# A minibinder against holo-[acyl-carrier-protein] synthase

The target was a holo-[acyl-carrier-protein] synthase from Planctomycetota, a type of enzyme that attaches phosphopantetheine to acyl carrier protein. Its site was a largely helical surface of nonpolar and charged side chains, bordered by a glycine-rich loop.

Target sequence: MSILGHGIDLVDVERIEDMLDRHGARFLDRCFTVREQAYCESGGVQRAQRYAARFAAKEAVFKAIGTGLGEGMTWTQIEVVRADSGQPMIELRDEVAREATQIGISSWLVSLTHLSSHACASVIGIA

Starting sequence of the 78-residue binder: ELTDDEKEDRAFDAFLIAYINGGDAVLDEYEDEDARYVELEYDGYRYLVAFLKGSGYFAVYQYDEDEDEWERVHYDYR

In silico complex, binder last:
Amino acid sequence: MSILGHGIDLVDVERIEDMLDRHGARFLDRCFTVREQAYCESGGVQRAQRYAARFAAKEAVFKAIGTGLGEGMTWTQIEVVRADSGQPMIELRDEVAREATQIGISSWLVSLTHLSSHACASVIGIA
Amino acid sequence: ELTDDEKEDRAFDAFLIAYINGGDAVLDEYEDEDARYVELEYDGYRYLVAFLKGSGYFAVYQYDEDEDEWERVHYDYR
């Protein structure tokens, strides 16, 4: 097992709340898959924190692969999904998946956490 | 060549990066009496996002290498 990339990102939940309030569906559909939206919308008072954690996870993946939001890449090509246990996992698609494969990454570890004010995600790409 | 929708989506992405993520993608950040500015690089283009003071509005500029100037590609106050 080789660690090929590590990314961490911290997101201000108030910034996410602003985006939800001002841009609504445009923000949501640009950045989150339907499955992610379903989970985050079920979060009640933690709705914004759930979105913030997923946004942080996507940014952490971009840091781990070293490209940022590169050519042909979109936010929805990175999806945080949940195992039956509730454990978060990373699924990649399209251009982001191709880049990860070129680097040699075959699987991901992810951890998410949040306070009321900030959310954080850490990801590790492994061979 | 980018379509109008693609240009708008990229400008929105630059705004998202500047507003939410800010850190590692940022090439420069500065402020004057009119606005706070964030310069970043995204998808092969340089962007300047201006957060206007007093209104909460923003403008997004893309650097035009051929003309050596910033072109306003989006602004949103709605």
């Amino acid at each position: 097992m080789s660690i090929l990339g590590h990314g961490i990102d911290l997101v201000d939940v108030e910034r996410i709340e602003d985006m939800l309030d001002r841009h609504g569906a445009r923000f949501l559909d640009r950045c989150f898959t339907v499955r992610e939206q379903a989970y985050c919308e079920s979060g009640g008072v933690q709705r914004a924190q759930r979105y913030a954690a997923r946004f942080a996870a996507k940014e952490a993946v971009f840091k781990a692969i070293g490209t940022g939001l590169g050519e042909g890449m979109t936010w929805t090509q990175i999806e945080v999904v949940r195992a039956d246990s509730g454990q978060p996992m990373i699924e990649l698609r399209d251009e982001v998946a191709r880049e990860a494969t070129q680097i040699g990454i075959s699987s991901w570890l992810v951890s998410l956490t949040h306070l009321s004010s900030h959310a954080c995600a850490s990801v590790i790409g492994i061979a | 060549e980018l379509t109008d929708d693609e240009k708008e989506d990229r400008a929105f992405d630059a705004f998202l990066i500047a507003y939410i993520n800010g850190g590692d993608a940022v090439l420069d950040e500065y402020e004057d009496e009119d606005a706070r500015y964030v310069e970043l690089e995204y998808d092969g283009y340089r962007y300047l996002v201006a957060f206007l003071k007093g209104s909460g509005y923003f403008a997004v500029y893309q650097y035009d290498e051929d003309e050596d100037e910033w072109e306003r590609v989006h602004y949103d106050y709605r």

All structures and binding effects described here were computed rather than measured, and experiments might show otherwise. Each mutant was made from, and compared with, the best design so far, called the parent sequence. Replacements always refer to the binder.

## The first helix and the adjoining loop

Asp9→Ser + Asp13→Leu was predicted to underperform the parent sequence. Both aspartates, in the binder's first helix, had formed salt bridges with target Arg30, and Asp13 had also touched target Leu69 and hydrogen-bonded to target Trp75. The mutant could not be placed reliably, but losing both negative charges beside the arginine was a plausible cause.

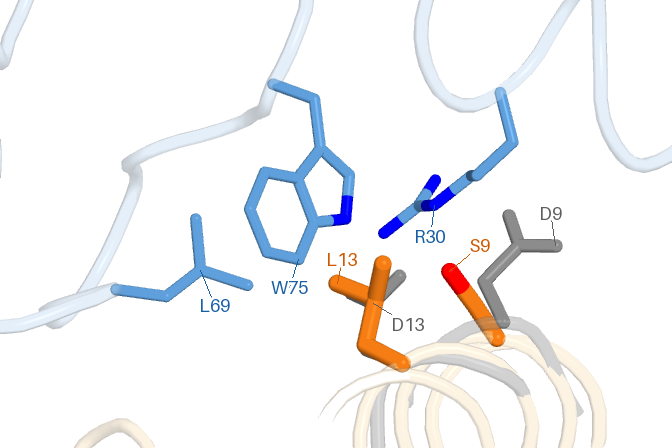
Asp9→Ser + Asp13→Leu laid onto the parent's pose, with old side chains gray, new ones orange, and target Arg30, Leu69 and Trp75 blue. Each close-up shows one of several predicted models, with close polar atoms joined by dashes; the description keeps to bonds found in a majority of the models.

The Phe15→Gly + Tyr19→Asp mutant was expected to bind far less tightly than the parent. Farther along the helix, Phe15 had rested against target Met19 and His23, while Tyr19 had covered target Arg15, Asp18 and Met19, hydrogen-bonding to the first two. No dependable pose emerged. Two rings were gone, glycine may have loosened the helix, and aspartate may have repelled target Asp18.

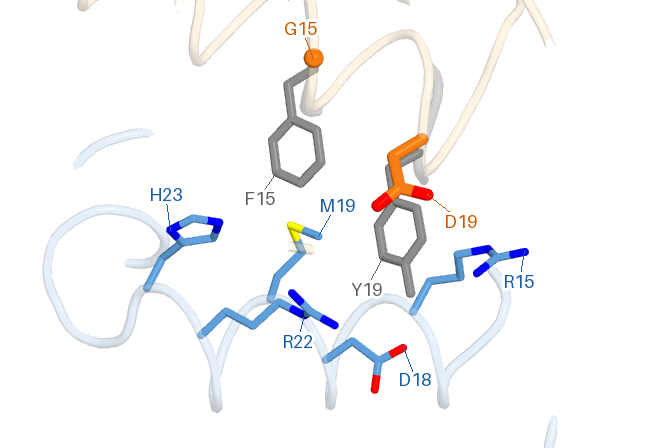
Phe15→Gly + Tyr19→Asp beside target Arg15, Asp18, Met19, Arg22 and His23.

With Glu8→Lys + Asp13→His, the target was predicted to be held more weakly. Binder Glu8 had paired with target Arg26, as Asp13 had with target Arg30. The new geometry was uncertain, but reversing one charge and removing another presumably made the helix a poorer match for these arginines.

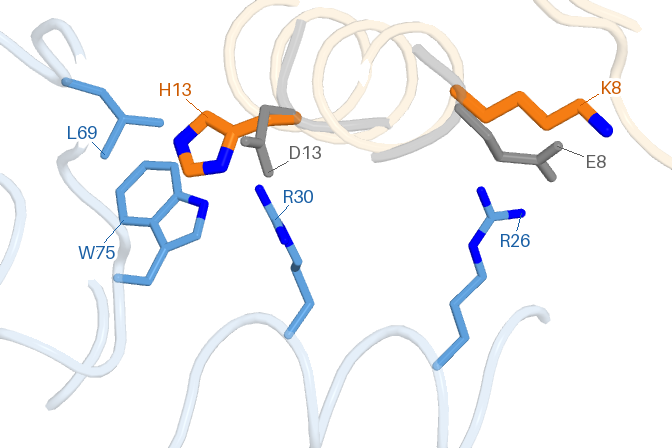
Glu8→Lys + Asp13→His laid onto the parent's pose, with target Arg26, Arg30, Leu69 and Trp75.

The modelled interface of Asp24→Glu was about as good as the parent's. This loop aspartate had formed a salt bridge with target Lys63, whereas the longer glutamate only lay against it. Hydrogen bonds appearing elsewhere, to target Gly72 and Arg22, may have compensated. The replacement was not kept.

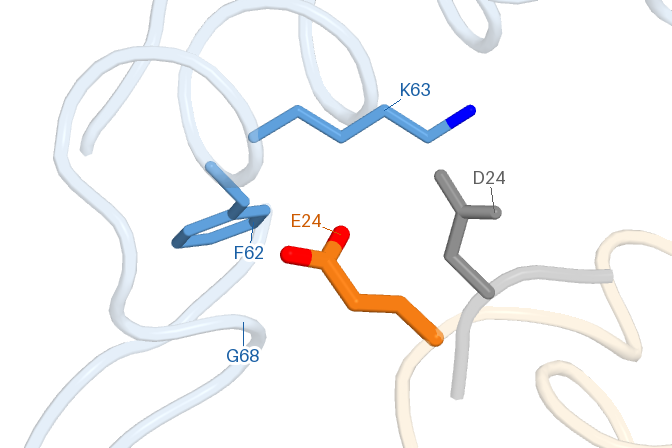
Asp24→Glu with target Phe62, Lys63 and Gly68.

Tyr19→Leu rendered the binder less potent in predicted binding. No trustworthy pose was obtained, but leucine could supply neither a hydroxyl nor the broad ring that had spanned target Arg15, Asp18 and Met19. As a lone replacement, it pointed to a contribution from the tyrosine itself. The starting design remained the parent.

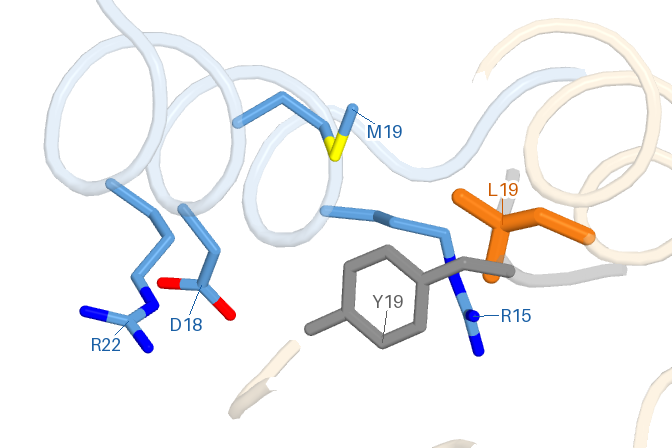
Tyr19→Leu with target Arg15, Asp18, Met19 and Arg22.

Phe15→Tyr + Asn21→Val was computed to outperform the parent, and both replacements were carried forward. Tyr15 preserved the packing against target Met19 and His23 and added a hydrogen bond to the histidine. Val21 gave up asparagine's hydrogen bond to target Glu59, but still touched that residue and now reached target Phe55. Either the new bond or the wider nonpolar contact could have supplied the gain.

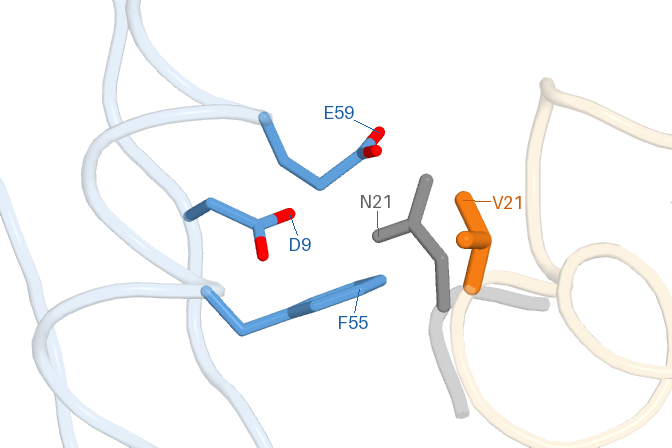
Asn21→Val with target Asp9, Phe55 and Glu59.

## The strands and the helix face

The Tyr42→Leu mutant was expected to bind more tightly, and it became the parent sequence. From the binder's second strand, old and new side chains alike contacted target Leu69. Nearby, binder Arg10 reached that leucine too but approached the like charge of target Arg30, and binder Glu8 lost its salt bridge. The smaller leucine may have fitted better, though these mixed changes gave no clear explanation.

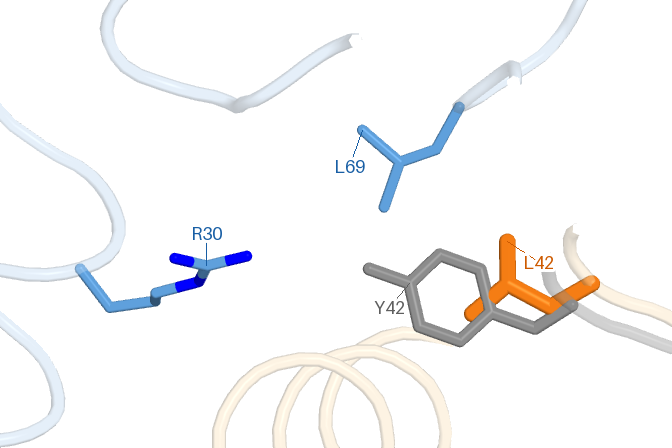
Tyr42→Leu with target Arg30 and Leu69.

With Gly56→Pro, the target was predicted to be held about equally tightly. Neither residue at this fourth-strand position made lasting contact with the target, and the loss of contact between binder Phe58 and target His23 had little apparent cost. Glycine was retained.

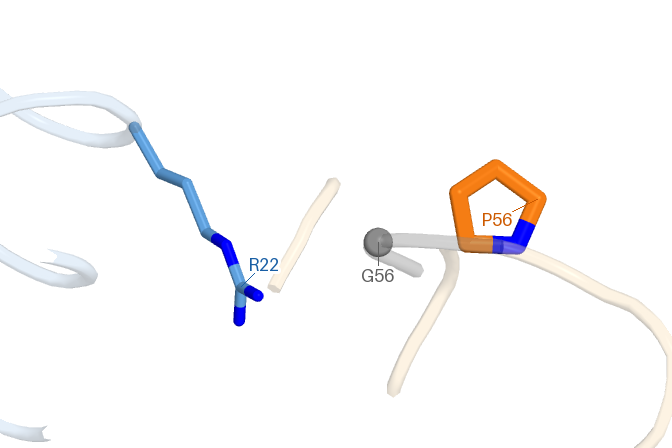
Gly56→Pro with target Arg22.

The computed interface of Leu16→Ser + Leu42→Asp was far worse than the parent's. Leu16 had nestled against target Met19, Phe27 and Trp75, and Leu42 against target Leu69. The mutant's placement was unresolved, but small polar groups would probably have covered these nonpolar surfaces poorly and been costly to strip of water.

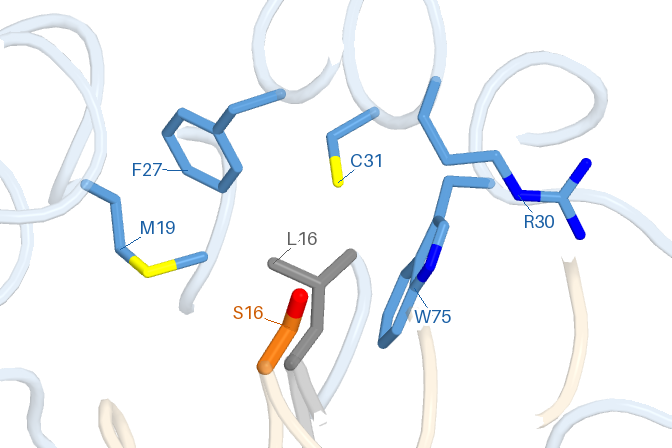
Leu16→Ser with target Met19, Phe27, Arg30, Cys31 and Trp75.

Asp13→Phe + Ile17→Met made predicted binding far weaker. Both original residues had met target Trp75, the aspartate through a hydrogen bond and the isoleucine through packing, and both had touched target Leu69. No reliable complex was obtained. Phenylalanine could replace neither that bond nor the salt bridge to target Arg30, although the flexible methionine may have shared the blame.

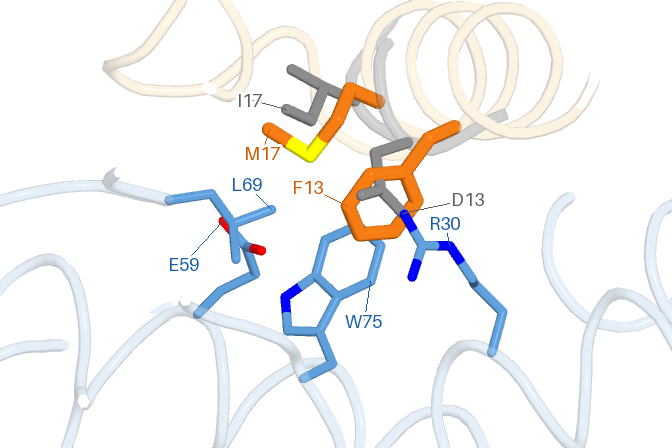
Asp13→Phe + Ile17→Met with target Arg30, Glu59, Leu69 and Trp75.

Asp13→Arg + Arg78→Tyr fell far below the parent in predicted binding. Arg13 lay against target Trp75 but lacked aspartate's hydrogen bond, salt bridge and contact with target Leu69. At the binder's end, Tyr78 made a backbone hydrogen bond with target Arg22, which Arg78 had only grazed. A positive charge in place of the partner of target Arg30 seemed the likelier source of harm.

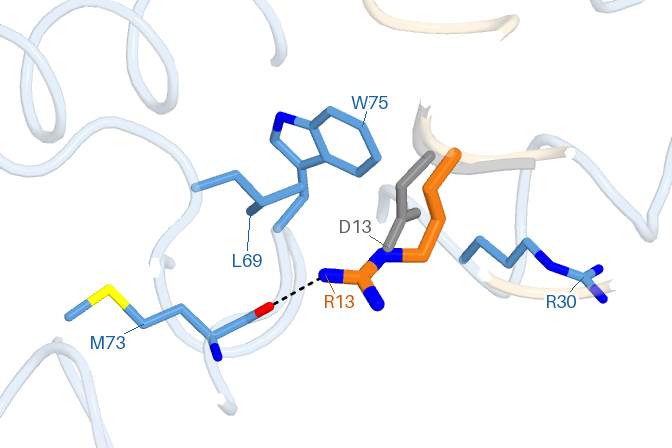
Asp13→Arg with target Arg30, Leu69, Met73 and Trp75.

The Tyr19→Phe + Leu42→Lys mutant was expected to bind much less tightly. Phe19 still covered target Arg15, Asp18 and Met19, but without tyrosine's hydrogen bonds. Lys42 still touched target Leu69, but brought a charge to a nonpolar contact. Either change could have mattered, and a new salt bridge from binder Arg10 to target Glu71 did not make up the loss.

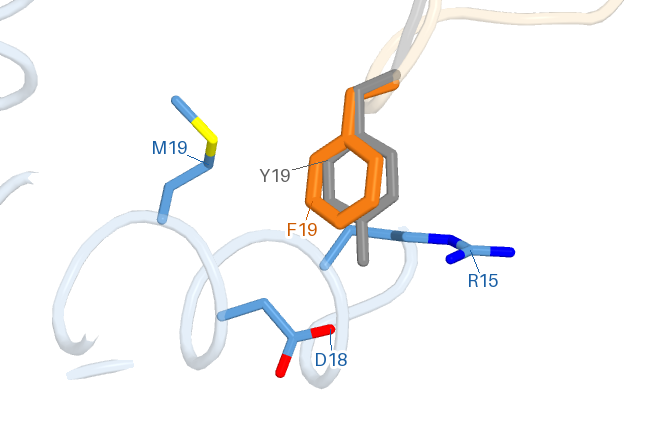
Tyr19→Phe with target Arg15, Asp18 and Met19.

## The binder's loops and the glycine-rich edge

With Ala25→Tyr + Asp43→Ala, the target was predicted to be held more tightly, and this mutant became the parent. Ala25 had made no persistent contact, whereas Tyr25 lay against target Glu59 and Gly68 and hydrogen-bonded to Glu59 and the backbone of target Leu69. In another binder loop, Ala43 exchanged aspartate's contacts with target Glu71, including a backbone hydrogen bond, for packing against target Gly70. Tyrosine's bridge between the target's helix and loop offered an explanation, but alanine may also have helped.

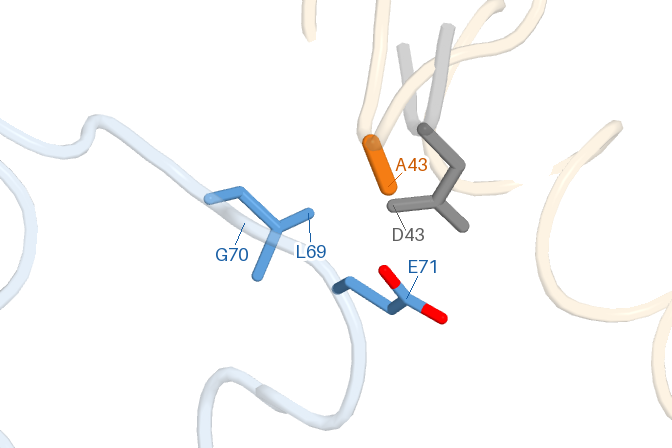
Asp43→Ala with target Leu69, Gly70 and Glu71.

The modelled interface of Tyr15→Leu + Tyr25→His was worse than that of the new parent. Leu15 kept contact with target Met19 but lost target His23. His25 still hydrogen-bonded to target Glu59 but no longer reached target Gly68 or Leu69. Each smaller side chain appeared to do only part of a tyrosine's job.

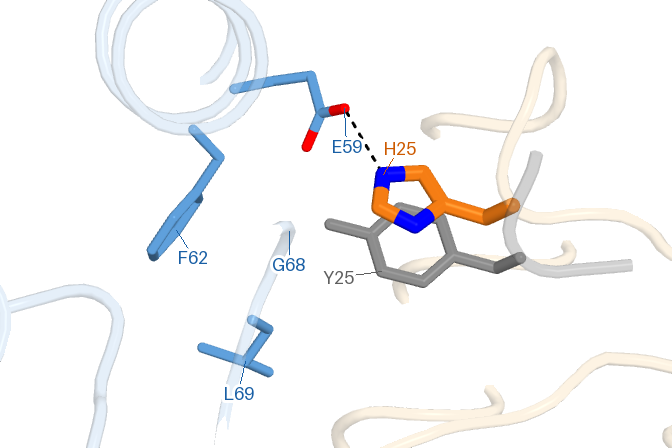
Tyr25→His with target Glu59, Phe62, Gly68 and Leu69.

Tyr25→Val alone lowered the binder's predicted affinity. Valine merely brushed target Glu59 and Lys63, forming none of tyrosine's hydrogen bonds. Together with the histidine mutant, this suggested that the position needed both reach and a polar tip.

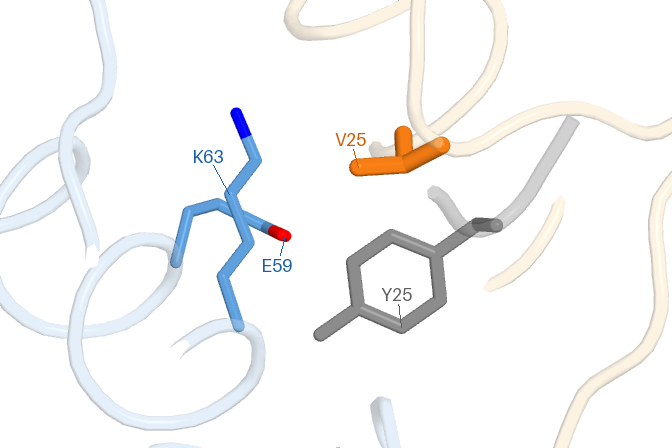
Tyr25→Val with target Glu59 and Lys63, the parent binder laid onto the mutant's pose.

## The helix over target Phe27

Phe12→Tyr + Val26→Ala was predicted to underperform the parent. Phe12 had sat among target Met19, His23, Arg26, Phe27 and Arg30. Tyr12 lost the methionine contact and hydrogen-bonded to the histidine, while binder Tyr15 lost its own bond there, so the hydroxyl may simply have displaced an existing partner. Loop position 26 had no stable target contact in either form, though an indirect effect remained possible.

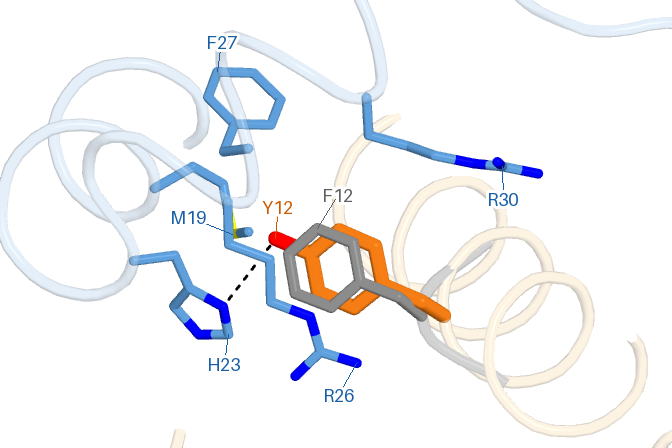
Phe12→Tyr with target Met19, His23, Arg26, Phe27 and Arg30.

The Asp9→Gln + Phe12→Gln mutant was expected to bind less tightly. In this parent, binder Asp9 had formed salt bridges with target Arg26 and Arg30, but Gln9 only leaned against the latter. Gln12 scarcely reached target Arg30 and lost the ring's other contacts. Lost charge pairing and lost nonpolar packing were both plausible causes.

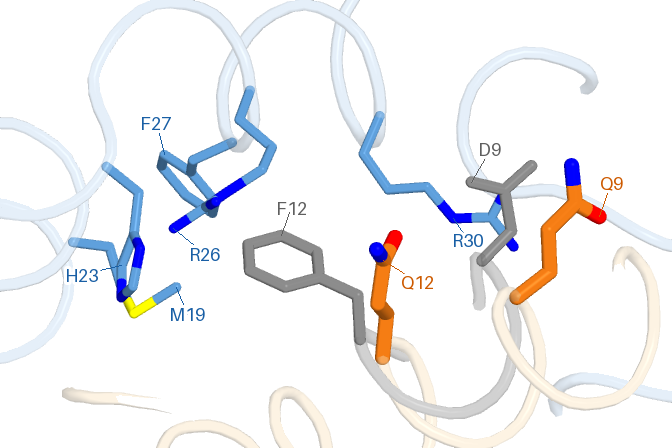
Asp9→Gln + Phe12→Gln with target Met19, His23, Arg26, Phe27 and Arg30.

With Glu8→Arg + Leu16→Ile, the target was predicted to be held about as tightly as before, and the parent was retained. Glu8 by now only skimmed target Arg26, as did Arg8, which may explain the tolerance of a reversed charge. Ile16 kept leucine's contact with target Phe27 and traded target Met19 for Phe55, one nonpolar partner for another.

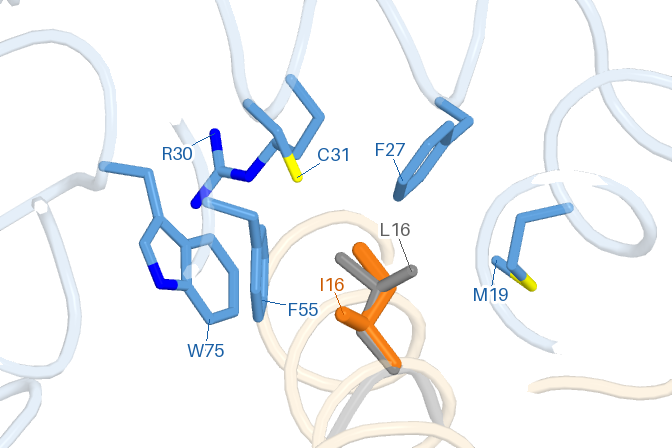
Leu16→Ile with target Met19, Phe27, Arg30, Cys31, Phe55 and Trp75.

## The interface as a whole

The best design of the series carried Phe15→Tyr + Asn21→Val + Ala25→Tyr + Tyr42→Leu + Asp43→Ala. It was predicted to bind far better than the start, with a confidently modelled interface.

Final sequence: ELTDDEKEDRAFDAYLIAYIVGGDYVLDEYEDEDARYVELELAGYRYLVAFLKGSGYFAVYQYDEDEDEWERVHYDYR

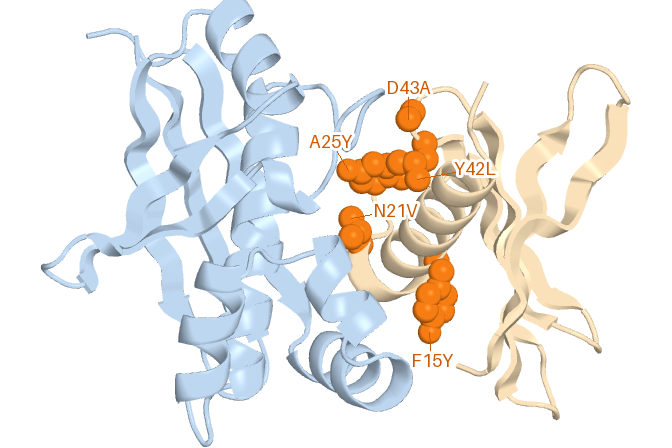
The final complex, with the target pale blue, the binder pale orange, and side chains differing from the start as orange spheres.

The predictions favored a helix with a nonpolar face, in which binder Phe12, Leu16, Ile17, Ile20 and Val21 together covered target Met19, Phe27, Phe55 and Trp75. Isoleucine appeared acceptable at position 16, and position 20 was never varied. Beside this face they favored aspartates at binder positions 9 and 13, opposite target Arg30, and tyrosines at 15, 19 and 25, where one side chain could both pack and hydrogen-bond. Along the glycine-rich loop, the preferred design offered nonpolar Leu42 and small Ala43.

Single replacements supported the choices at binder positions 19, 25 and 42, while the other preferences rested on pairs. With that caution, the predictions argued against removing or reversing the charges at 9 and 13, placing polar groups at 12, 16 or 42, and shortening the three tyrosines.